An aspartate stood at the end of a helix, just after a run of leucines, placing a negative charge beside an oily patch. It belonged to the target, a bacterial winged helix-turn-helix domain-containing protein, and the binder was an antibody Fv.

Target sequence: MIVRPVTLTLEHPTATRERLLELAEQVRGARVGIKIAALLLLLDGQRAAQIRETLGLTRMSLGRWIHGVNAEGIEHLLPKARPGRPTALSLRVRRQVAAHLQRSPRDFGLNRDDWDGPTLVAHLKRQFGISLKVRQAQNWMHRLGYRLERAGHPAEAGRTASDSAKSAASAT

Starting design: VH: EVQLLESGGDLIQPGGSLRLSCAASGVTLSSYDMSWVRQAPGKGLEWVSIIYNKGDTYYADSVKGRFTISRDNSKNTLYLQMHSLRAEDTAVYYCARLGLGYAMDVWGKGTTVTVSS VL: DIVMTQSPSFLSASVGDRVTITCRASQGVLIFLAWYQQKPGKAPKLLIQAFSKLHSGVPSRFSGSGSGTEFTLTISSLQPEDFATYYCQQSLKTPWTFGQGTKVEIK

Predicted complex (target, then binder):
């Protein structure tokens, strides 16, 4: 059996010359510009080794960019937006927030007796540097099992949501 | 030794047609992207056309619809078919092979086209 | 179209001088910038590819630098054989375009 080098190819539908040229017009940073140039050369059939030599790239860098683009499209090449825009809270953050939701917002310096969407938004931003919209925070409160009950049963206070909760509840 | 040799340049009247040839030796043309570049007397370089290895073609606006780039892999030859020639097409025409970053790393000696009104 | 503008258009220099030629693109060209030398009656000759990479056989006194929209060809110590016309050229986006040329003459 002959072991052959792995051939690196762009397979994502967005990885076209036209789309990469469009992306190049949005970009000011040399780092992203080099990534775009590498992929343009690859689309045109230039060999990965020649591309790496021309641009001064490591083998790992080019491979990672191709894998990211194949999985996520060419927007993978752009600098990420600010950290703290999660598609979900991390497991560690979820556990901490679930525990915090059992306590009064006042324990964390917030001017409220009960948690709600706006209050959780403020808490996430202040304690974790995470920015969510109110609706997202409300979804997480529901996923973490927090409910504000009306009339005579503020049972929401002091209760821990199940760790299996899947959505955020809103705060602020 | 990679060499490119152009031929087919001539004196011709406006509206006429010519076909330029670029014979390659020491290289298989079908492995490379190829281009035509022209230079009018006393003027700078002007890109004319490209044929990519995979067959896609592109043209300068000044020649679009009048010129056709092609190649014959069995003859290892690049062509530029020119129709509806104009005085402003008067130039030395070079064929070129493309290398790293689409730099033109091999040039022919050129062939002269003169379109005399 | 991407317009390539060279500066200066003419340059008078002596043997041994350091010569700098600037090329500005009307929009970013990434790394797709080449420099050519042309002597009278001859085909152009590639000097610099991928904005800064010296072509095989080109003397080390030639160098290229720059990024995005502004690029520079430098000759560190001008030699008698370097009196020629120099062109920059972008190959990012068709139609590919050349600068208007810089003629380097003996002083």
């Amino acid at each position: 059996m002959i072991v052959r080098p792995v051939t690196l190819t762009l397979e994502h539908p967005t990885a076209t010359r036209e789309r990469l040229l469009e992306l190049a017009e949005q970009v000011r940073g040399a780092r992203v510009g080099i990534k775009i140039a590498a992929l343009l050369l690859l689309l045109d059939g230039q060999r990965a080794a020649q591309i790496r030599e021309t641009l001064g790239l490591t083998r790992m860098s080019l491979g990672r960019w191709i894998h990211g683009v194949n999985a996520e499209g060419i927007e993978h090449l752009l600098p990420k937006a600010r950290p703290g825009r999660p598609t979900a809270l991390s497991l560690r953050v979820r556990r901490q927030v679930a525990a915090h939701l059992q306590r009064s917002p006042r324990d964390f310096g917030l001017n409220r007796d009960d948690w709600d969407g706006p209050t959780l938004v403020a808490h996430l931003k202040r304690q974790f540097g995470i920015s969510l919209k109110v609706r997202q925070a409300q979804n997480w409160m529901h996923r973490l099992g927090y409910r504000l009950e009306r009339a005579g049963h503020p049972a929401e206070a002091g209760r821990t949501a199940s760790d299996s909760a899947k959505s955020a509840a809103s705060a602020t | 030794e990679v060499q490119l040799l152009e031929s087919g340049g001539d004196l011709i009247q406006p509206g006429g047609s010519l076909r330029l040839s670029c014979a390659a030796s020491g290289v298989t043309l079908s492995s490379y992207d190829m281009s035509w570049v022209r230079q009018a007397p006393g003027k700078g370089l002007e890109w004319v056309s490209i044929i990519y290895n995979k067959g896609d073609t592109y043209y300068a606006d000044s020649v679009k619809g009048r010129f056709t780039i092609s190649r014959d892999n069995s003859k290892n030859t690049l062509y530029l078919q020119m129709h509806s020639l104009r005085a402003e097409d008067t130039a030395v025409y070079y064929c070129a092979r493309l290398g790293l970053g689409y730099a033109m790393d091999v040039w022919g000696k050129g062939t002269t086209v003169t379109v005399s009104s | 179209d991407i317009v390539m503008t060279q500066s200066p258009s003419f340059l008078s220099a002596s043997v041994g001088d350091r010569v700098t030629i600037t090329c500005r693109a009307s929009q970013g060209v990434l790394i797709f910038l080449a420099w050519y030398q042309q002597k009278p009656g001859k085909a152009p000759k590639l000097l610099i590819q991928a904005f800064s990479k010296l072509h095989s056989g080109v003397p080390s006194r030639f160098s290229g630098s720059g990024s995005g929209t502004e690029f520079t060809l430098t000759i560190s110590s001008l030699q008698p054989e370097d009196f020629a016309t120099y062109y920059c050229q972008q190959s990012l986006k068709t139609p590919w375009t050349f600068g208007q040329g810089t003629k380097v003459e003996i002083k």

All structures and binding effects here were computed, not measured. Numbering runs sequentially along each chain; residues marked heavy or light are the binder's, and all others are the target's.

At the start, heavy Tyr102 hydrogen-bonded to that aspartate, Asp44, and heavy Leu100 rested on Gln50. Light Leu30, Ile31 and Phe32, all in CDR-L1, covered the nonpolar surface around target Ala37. Light Lys53 lay against Thr54, while light Leu92 touched Leu21 and bonded through its backbone to Arg17.

## Variant 1: heavy D33N and T57I

Carrying heavy D33N in CDR-H1 and heavy T57I in CDR-H2, the binder was predicted to bind better than the starting design. Neither position held a steady target contact before or after, but heavy Lys54 gained a hydrogen bond to the backbone of Leu43. Removing a negative charge may have eased the approach to Asp44, though neither swap was tested alone. Both were carried forward in the running best.

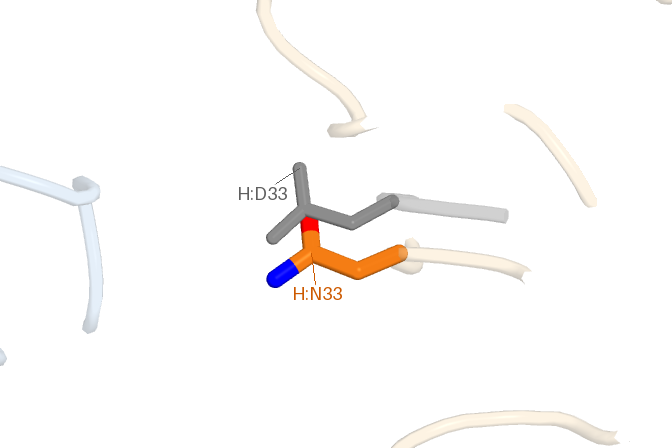
Heavy D33N is shown with the old side chain gray and the new one orange; target residues, blue in other close-ups, are too distant to appear. Here and below, any dashes link polar atoms that lie close in one sampled model; the discussion ignores those that don't recur across predictions.

## Variant 2: heavy Y102A and light I31L

Heavy Y102A with light I31L left predicted affinity about level. In CDR-H3, alanine gave up the tyrosine's hydrogen bond to Asp44 and most of its packing there and on Leu41. Light Leu31 met Ala37 and Leu55 as isoleucine had.

New hydrogen bonds joined heavy Asn33 to the Asp44 backbone and the heavy Gly99 backbone to Gln46, while heavy Lys54 lost its bond to Leu43. Gains and losses may have cancelled, and neither swap was kept.

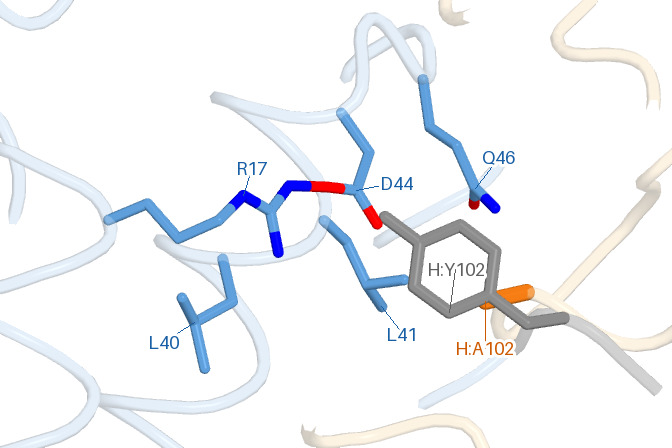
Heavy Y102A is shown with target Arg17, Leu40, Leu41, Asp44 and Gln46.

## Variant 3: heavy G101H

For modelled binding, heavy G101H was detrimental. This CDR-H3 glycine had only grazed Leu41, Gln46 and Thr54. Histidine settled against Leu41, Thr54 and Leu55, but light Ile31 lost its own hold on Leu55. The ring seems to have competed with a neighbour for the same surface, so glycine stayed.

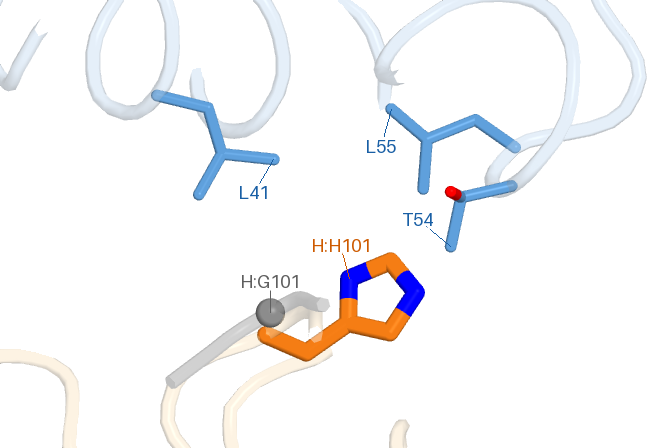
Heavy G101H is shown with target Leu41, Thr54 and Leu55.

## Variant 4: heavy G101H and light L92M

Heavy G101H with light L92M sent predicted binding far below the running best. The binder could not be placed reliably, so its new contacts were unknown. Light Leu92, in CDR-L3, had rested on Leu21. Since histidine alone cost less, the more flexible methionine probably added to the damage, at least in this pairing.

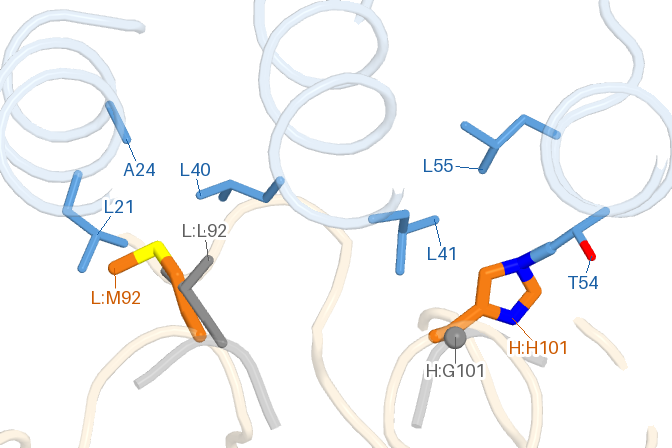
Heavy G101H and light L92M are shown with target Leu21, Ala24, Leu40, Leu41, Thr54 and Leu55.

## Variant 5: heavy Y52R and light L30Q

With heavy Y52R and light L30Q, the binder was greatly impaired in computed binding, and no trustworthy arrangement emerged. Heavy Tyr52, in CDR-H2, had leaned on Asp44, and light Leu30 had nestled among Ala24, Gly33, Ile36 and Ala37. A polar amide would find few partners in that patch, and arginine might not replace a flat ring despite its attraction to aspartate. Either swap could have been responsible.

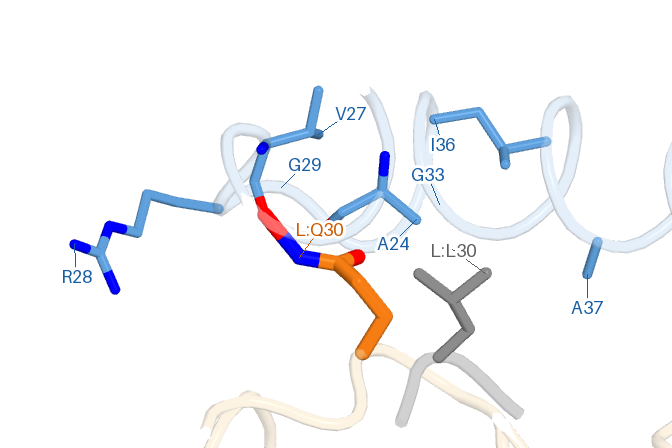
Light L30Q is shown with target residues including Ala24, Val27, Gly33, Ile36 and Ala37.

## Variant 6: light F32L

The light F32L variant brought a loss in predicted affinity. Phenylalanine had spanned Ala37, Leu40 and Leu41, whereas leucine reached only Ala37. Its neighbours changed partners too: light Leu30 picked up Val27, and light Ile31 traded Leu55 for target Ala30 and Ile34. Hydrophobicity alone was apparently not enough, and the broad ring may have kept the whole loop seated.

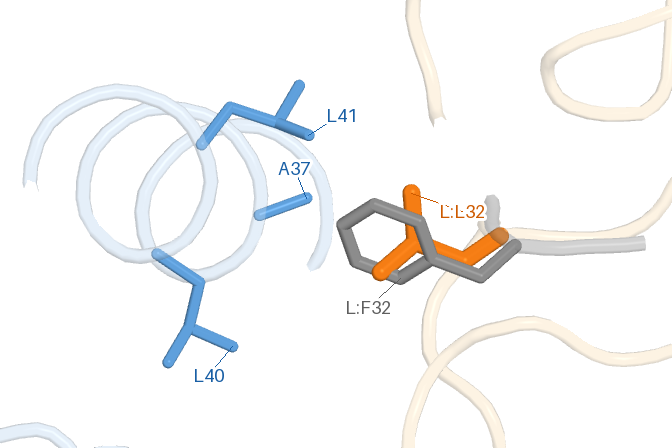
Light F32L is shown with target Ala37, Leu40 and Leu41.

## Variant 7: light K53E and K93W

Together, light K53E and K93W were strongly detrimental to expected binding, leaving no dependable model of the complex. Light Lys53, in CDR-L2, had just brushed target Glu53, and light Lys93, in CDR-L3, had formed a salt bridge with Glu25. One swap put an acid near an acid, and the other removed the bridge's positive partner. Poorer charge matching was a plausible cause, though the effects could not be separated.

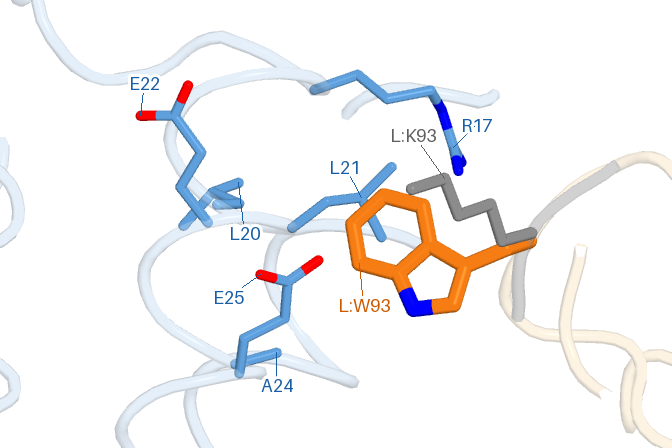
Light K93W, overlaid on the earlier design's pose, is shown with target residues including Arg17, Leu21 and Glu25.

## Variant 8: heavy Y102S

Heavy Y102S moved predicted binding up from the running best. Serine kept a hydrogen bond to Asp44 while shedding the ring's packing against Leu41 and Asp44. Heavy Asn33 gained a bond to the Asp44 backbone, and the heavy Gly99 backbone gained one to Gln46, although light Leu30 slipped off Gly33.

The same bonds had appeared in the alanine variant, suggesting that removing the ring let the heavy loops settle closer. Serine offered that room while retaining a hydroxyl, and it joined the running best.

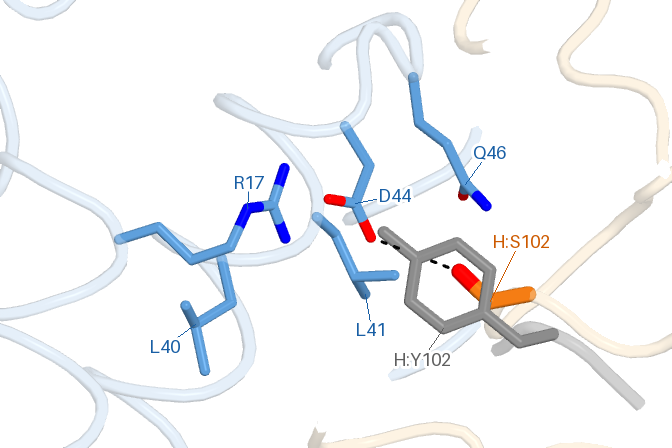
Heavy Y102S is shown with target Arg17, Leu40, Leu41, Asp44 and Gln46.

## Variant 9: heavy G99S

Carrying heavy G99S in CDR-H3, the binder was predicted to bind less well than the new running best. The backbone hydrogen bond to Gln46 survived, and heavy Leu100 added packing on that residue, so the contacts did not explain the loss. The loop may have needed a backbone shape that glycine adopts more easily.

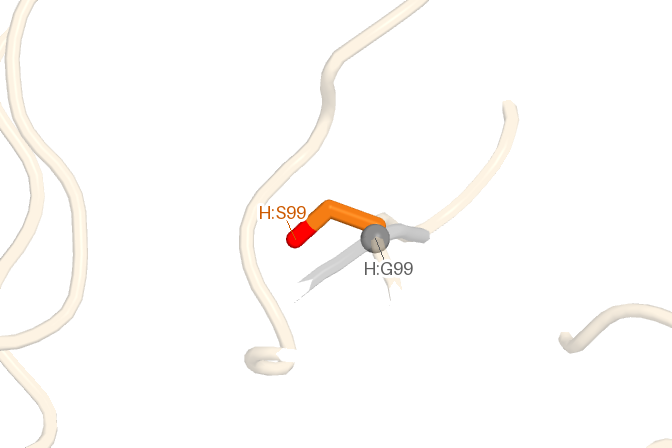
Heavy G99S is shown with no target residue near enough to draw.

## Variant 10: light L30T

Light L30T lowered computed affinity. Leucine had fitted against Ala24, Ile36 and Ala37, but the shorter, more polar threonine only skimmed Gly33 and Ala37. Heavy Tyr52 also came off Asp44. New packing of heavy Leu100 on Thr54 and light Ile31 on Leu41 evidently did not compensate, suggesting that this position needed nonpolar reach.

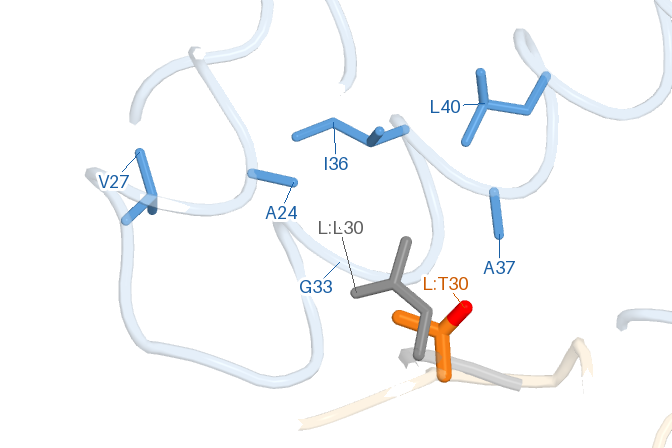
Light L30T is shown with target residues including Ala24, Gly33, Ile36 and Ala37.

## Variant 11: heavy S102L and light K53L

For predicted binding, heavy S102L with light K53L was unfavorable. Heavy Leu102 pressed against Leu41 and Asp44 but could not supply serine's hydrogen bond. Light Leu53 lay on Thr54 as lysine had. Covering a carboxylate without offering it a polar partner is usually costly, though the lost lysine charge may also have mattered.

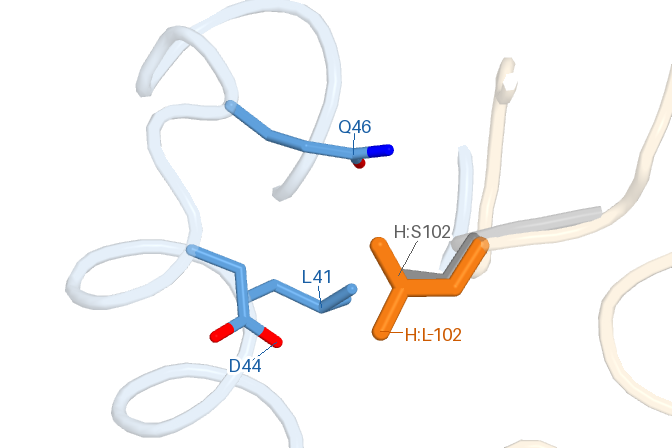
Heavy S102L is shown with target Leu41, Asp44 and Gln46.

## Variant 12: heavy S102Q

With heavy S102Q, modelled binding stayed roughly flat. Glutamine preserved the hydrogen bond to Asp44, packed against it, and added a bond to Gln46. The cost of ordering a longer side chain may have offset those additions. The position appeared to accept more than one polar donor, and serine remained in the running best.

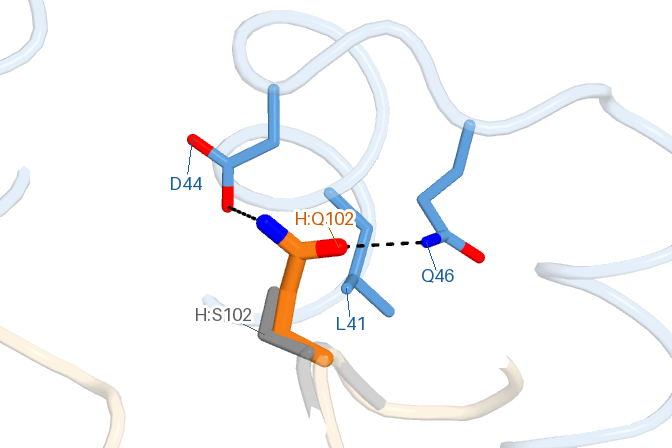
Heavy S102Q is shown with target Leu41, Asp44 and Gln46.

## Variant 13: heavy G99D and light I31D

Bearing heavy G99D and light I31D, the binder was severely impaired in predicted binding, and its position on the target was uncertain. Previously, the heavy Gly99 backbone had bonded to Gln46 and light Ile31 had covered Leu55. Charge would suit that leucine poorly, and even serine had been unwelcome in place of the glycine, so both swaps were suspect.

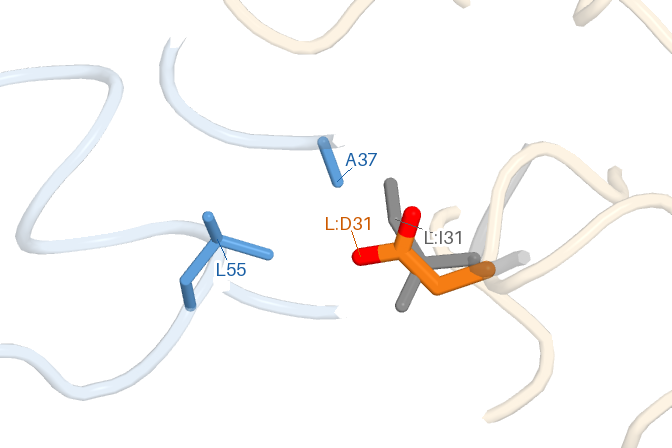
Light I31D, overlaid on the earlier design's pose, is shown with target Ala37 and Leu55.

## Variant 14: light I31F

The light I31F variant suffered a large loss in predicted affinity. Phenylalanine retained isoleucine's contact with Leu55 and added Ile34 and Ala37, so the contacts alone gave no reason for the drop. A rigid ring may have been too bulky for the loop to sit comfortably on the helices.

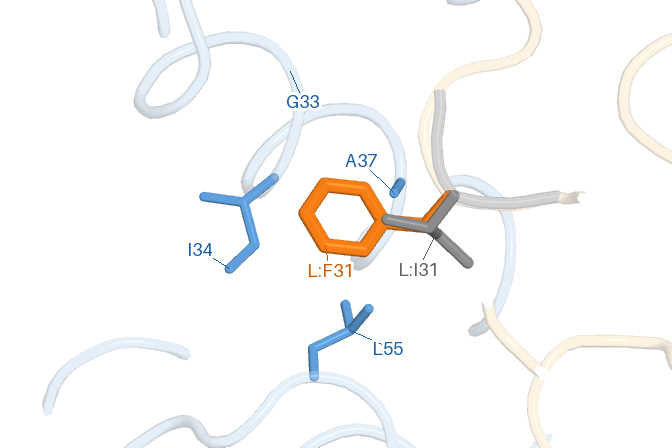
Light I31F is shown with target Gly33, Ile34, Ala37 and Leu55.

## Variant 15: heavy Y58M and G101D

Heavy Y58M with heavy G101D was highly detrimental to computed binding, and no reliable complex was obtained. Both original residues had made only glancing contact: heavy Tyr58, in CDR-H2, with Arg17, and heavy Gly101 with Leu41, Gln46 and Thr54. Aspartate may have crowded the spot as histidine seemed to, while also burying a charge, but the methionine could have contributed.

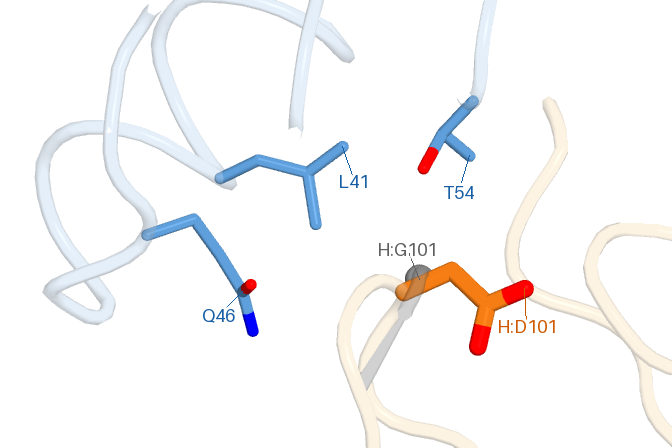
Heavy G101D is shown with target Leu41, Gln46 and Thr54.

## The final design and what the target favored

The best design overall was variant 8, carrying heavy D33N, T57I and Y102S. It was predicted to bind far better than the start, with a confidently modelled interface.

Final design: VH: EVQLLESGGDLIQPGGSLRLSCAASGVTLSSYNMSWVRQAPGKGLEWVSIIYNKGDIYYADSVKGRFTISRDNSKNTLYLQMHSLRAEDTAVYYCARLGLGSAMDVWGKGTTVTVSS VL: DIVMTQSPSFLSASVGDRVTITCRASQGVLIFLAWYQQKPGKAPKLLIQAFSKLHSGVPSRFSGSGSGTEFTLTISSLQPEDFATYYCQQSLKTPWTFGQGTKVEIK

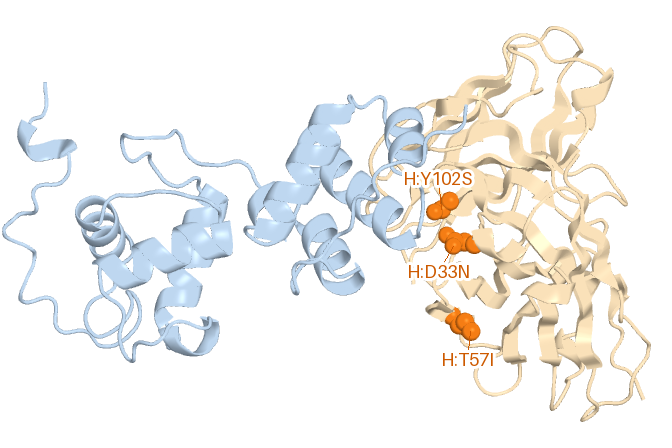
The final complex is shown with the target pale blue, the binder pale orange, and side chains changed from the start as orange spheres.

On the light chain, the predictions favored closely fitted hydrophobic side chains: light Leu30 against Ala24, Ile36 and Ala37, light Ile31 against Leu55, the ring of light Phe32 across Ala37, Leu40 and Leu41, and light Leu92 against Leu21. Light Lys93 paired with Glu25 and light Lys53 lay on Thr54, though these lysines were changed only in double swaps.

On the heavy chain, they favored a polar network around Asp44, with a donor such as serine or glutamine at heavy position 102. Heavy Asn33 and Lys54 bonded to the target backbone, and heavy Gly99 to Gln46. Heavy Tyr52 added packing on Arg17 and Asp44, and heavy Leu100 on Gln50.

The predictions argued against replacing heavy Gly99 or Gly101, putting polar residues on the CDR-L1 contact face, shrinking light Phe32, enlarging light Ile31 to a ring and, less certainly, adding acids at the interface. Additional contacts alone were a poor guide to better predicted binding.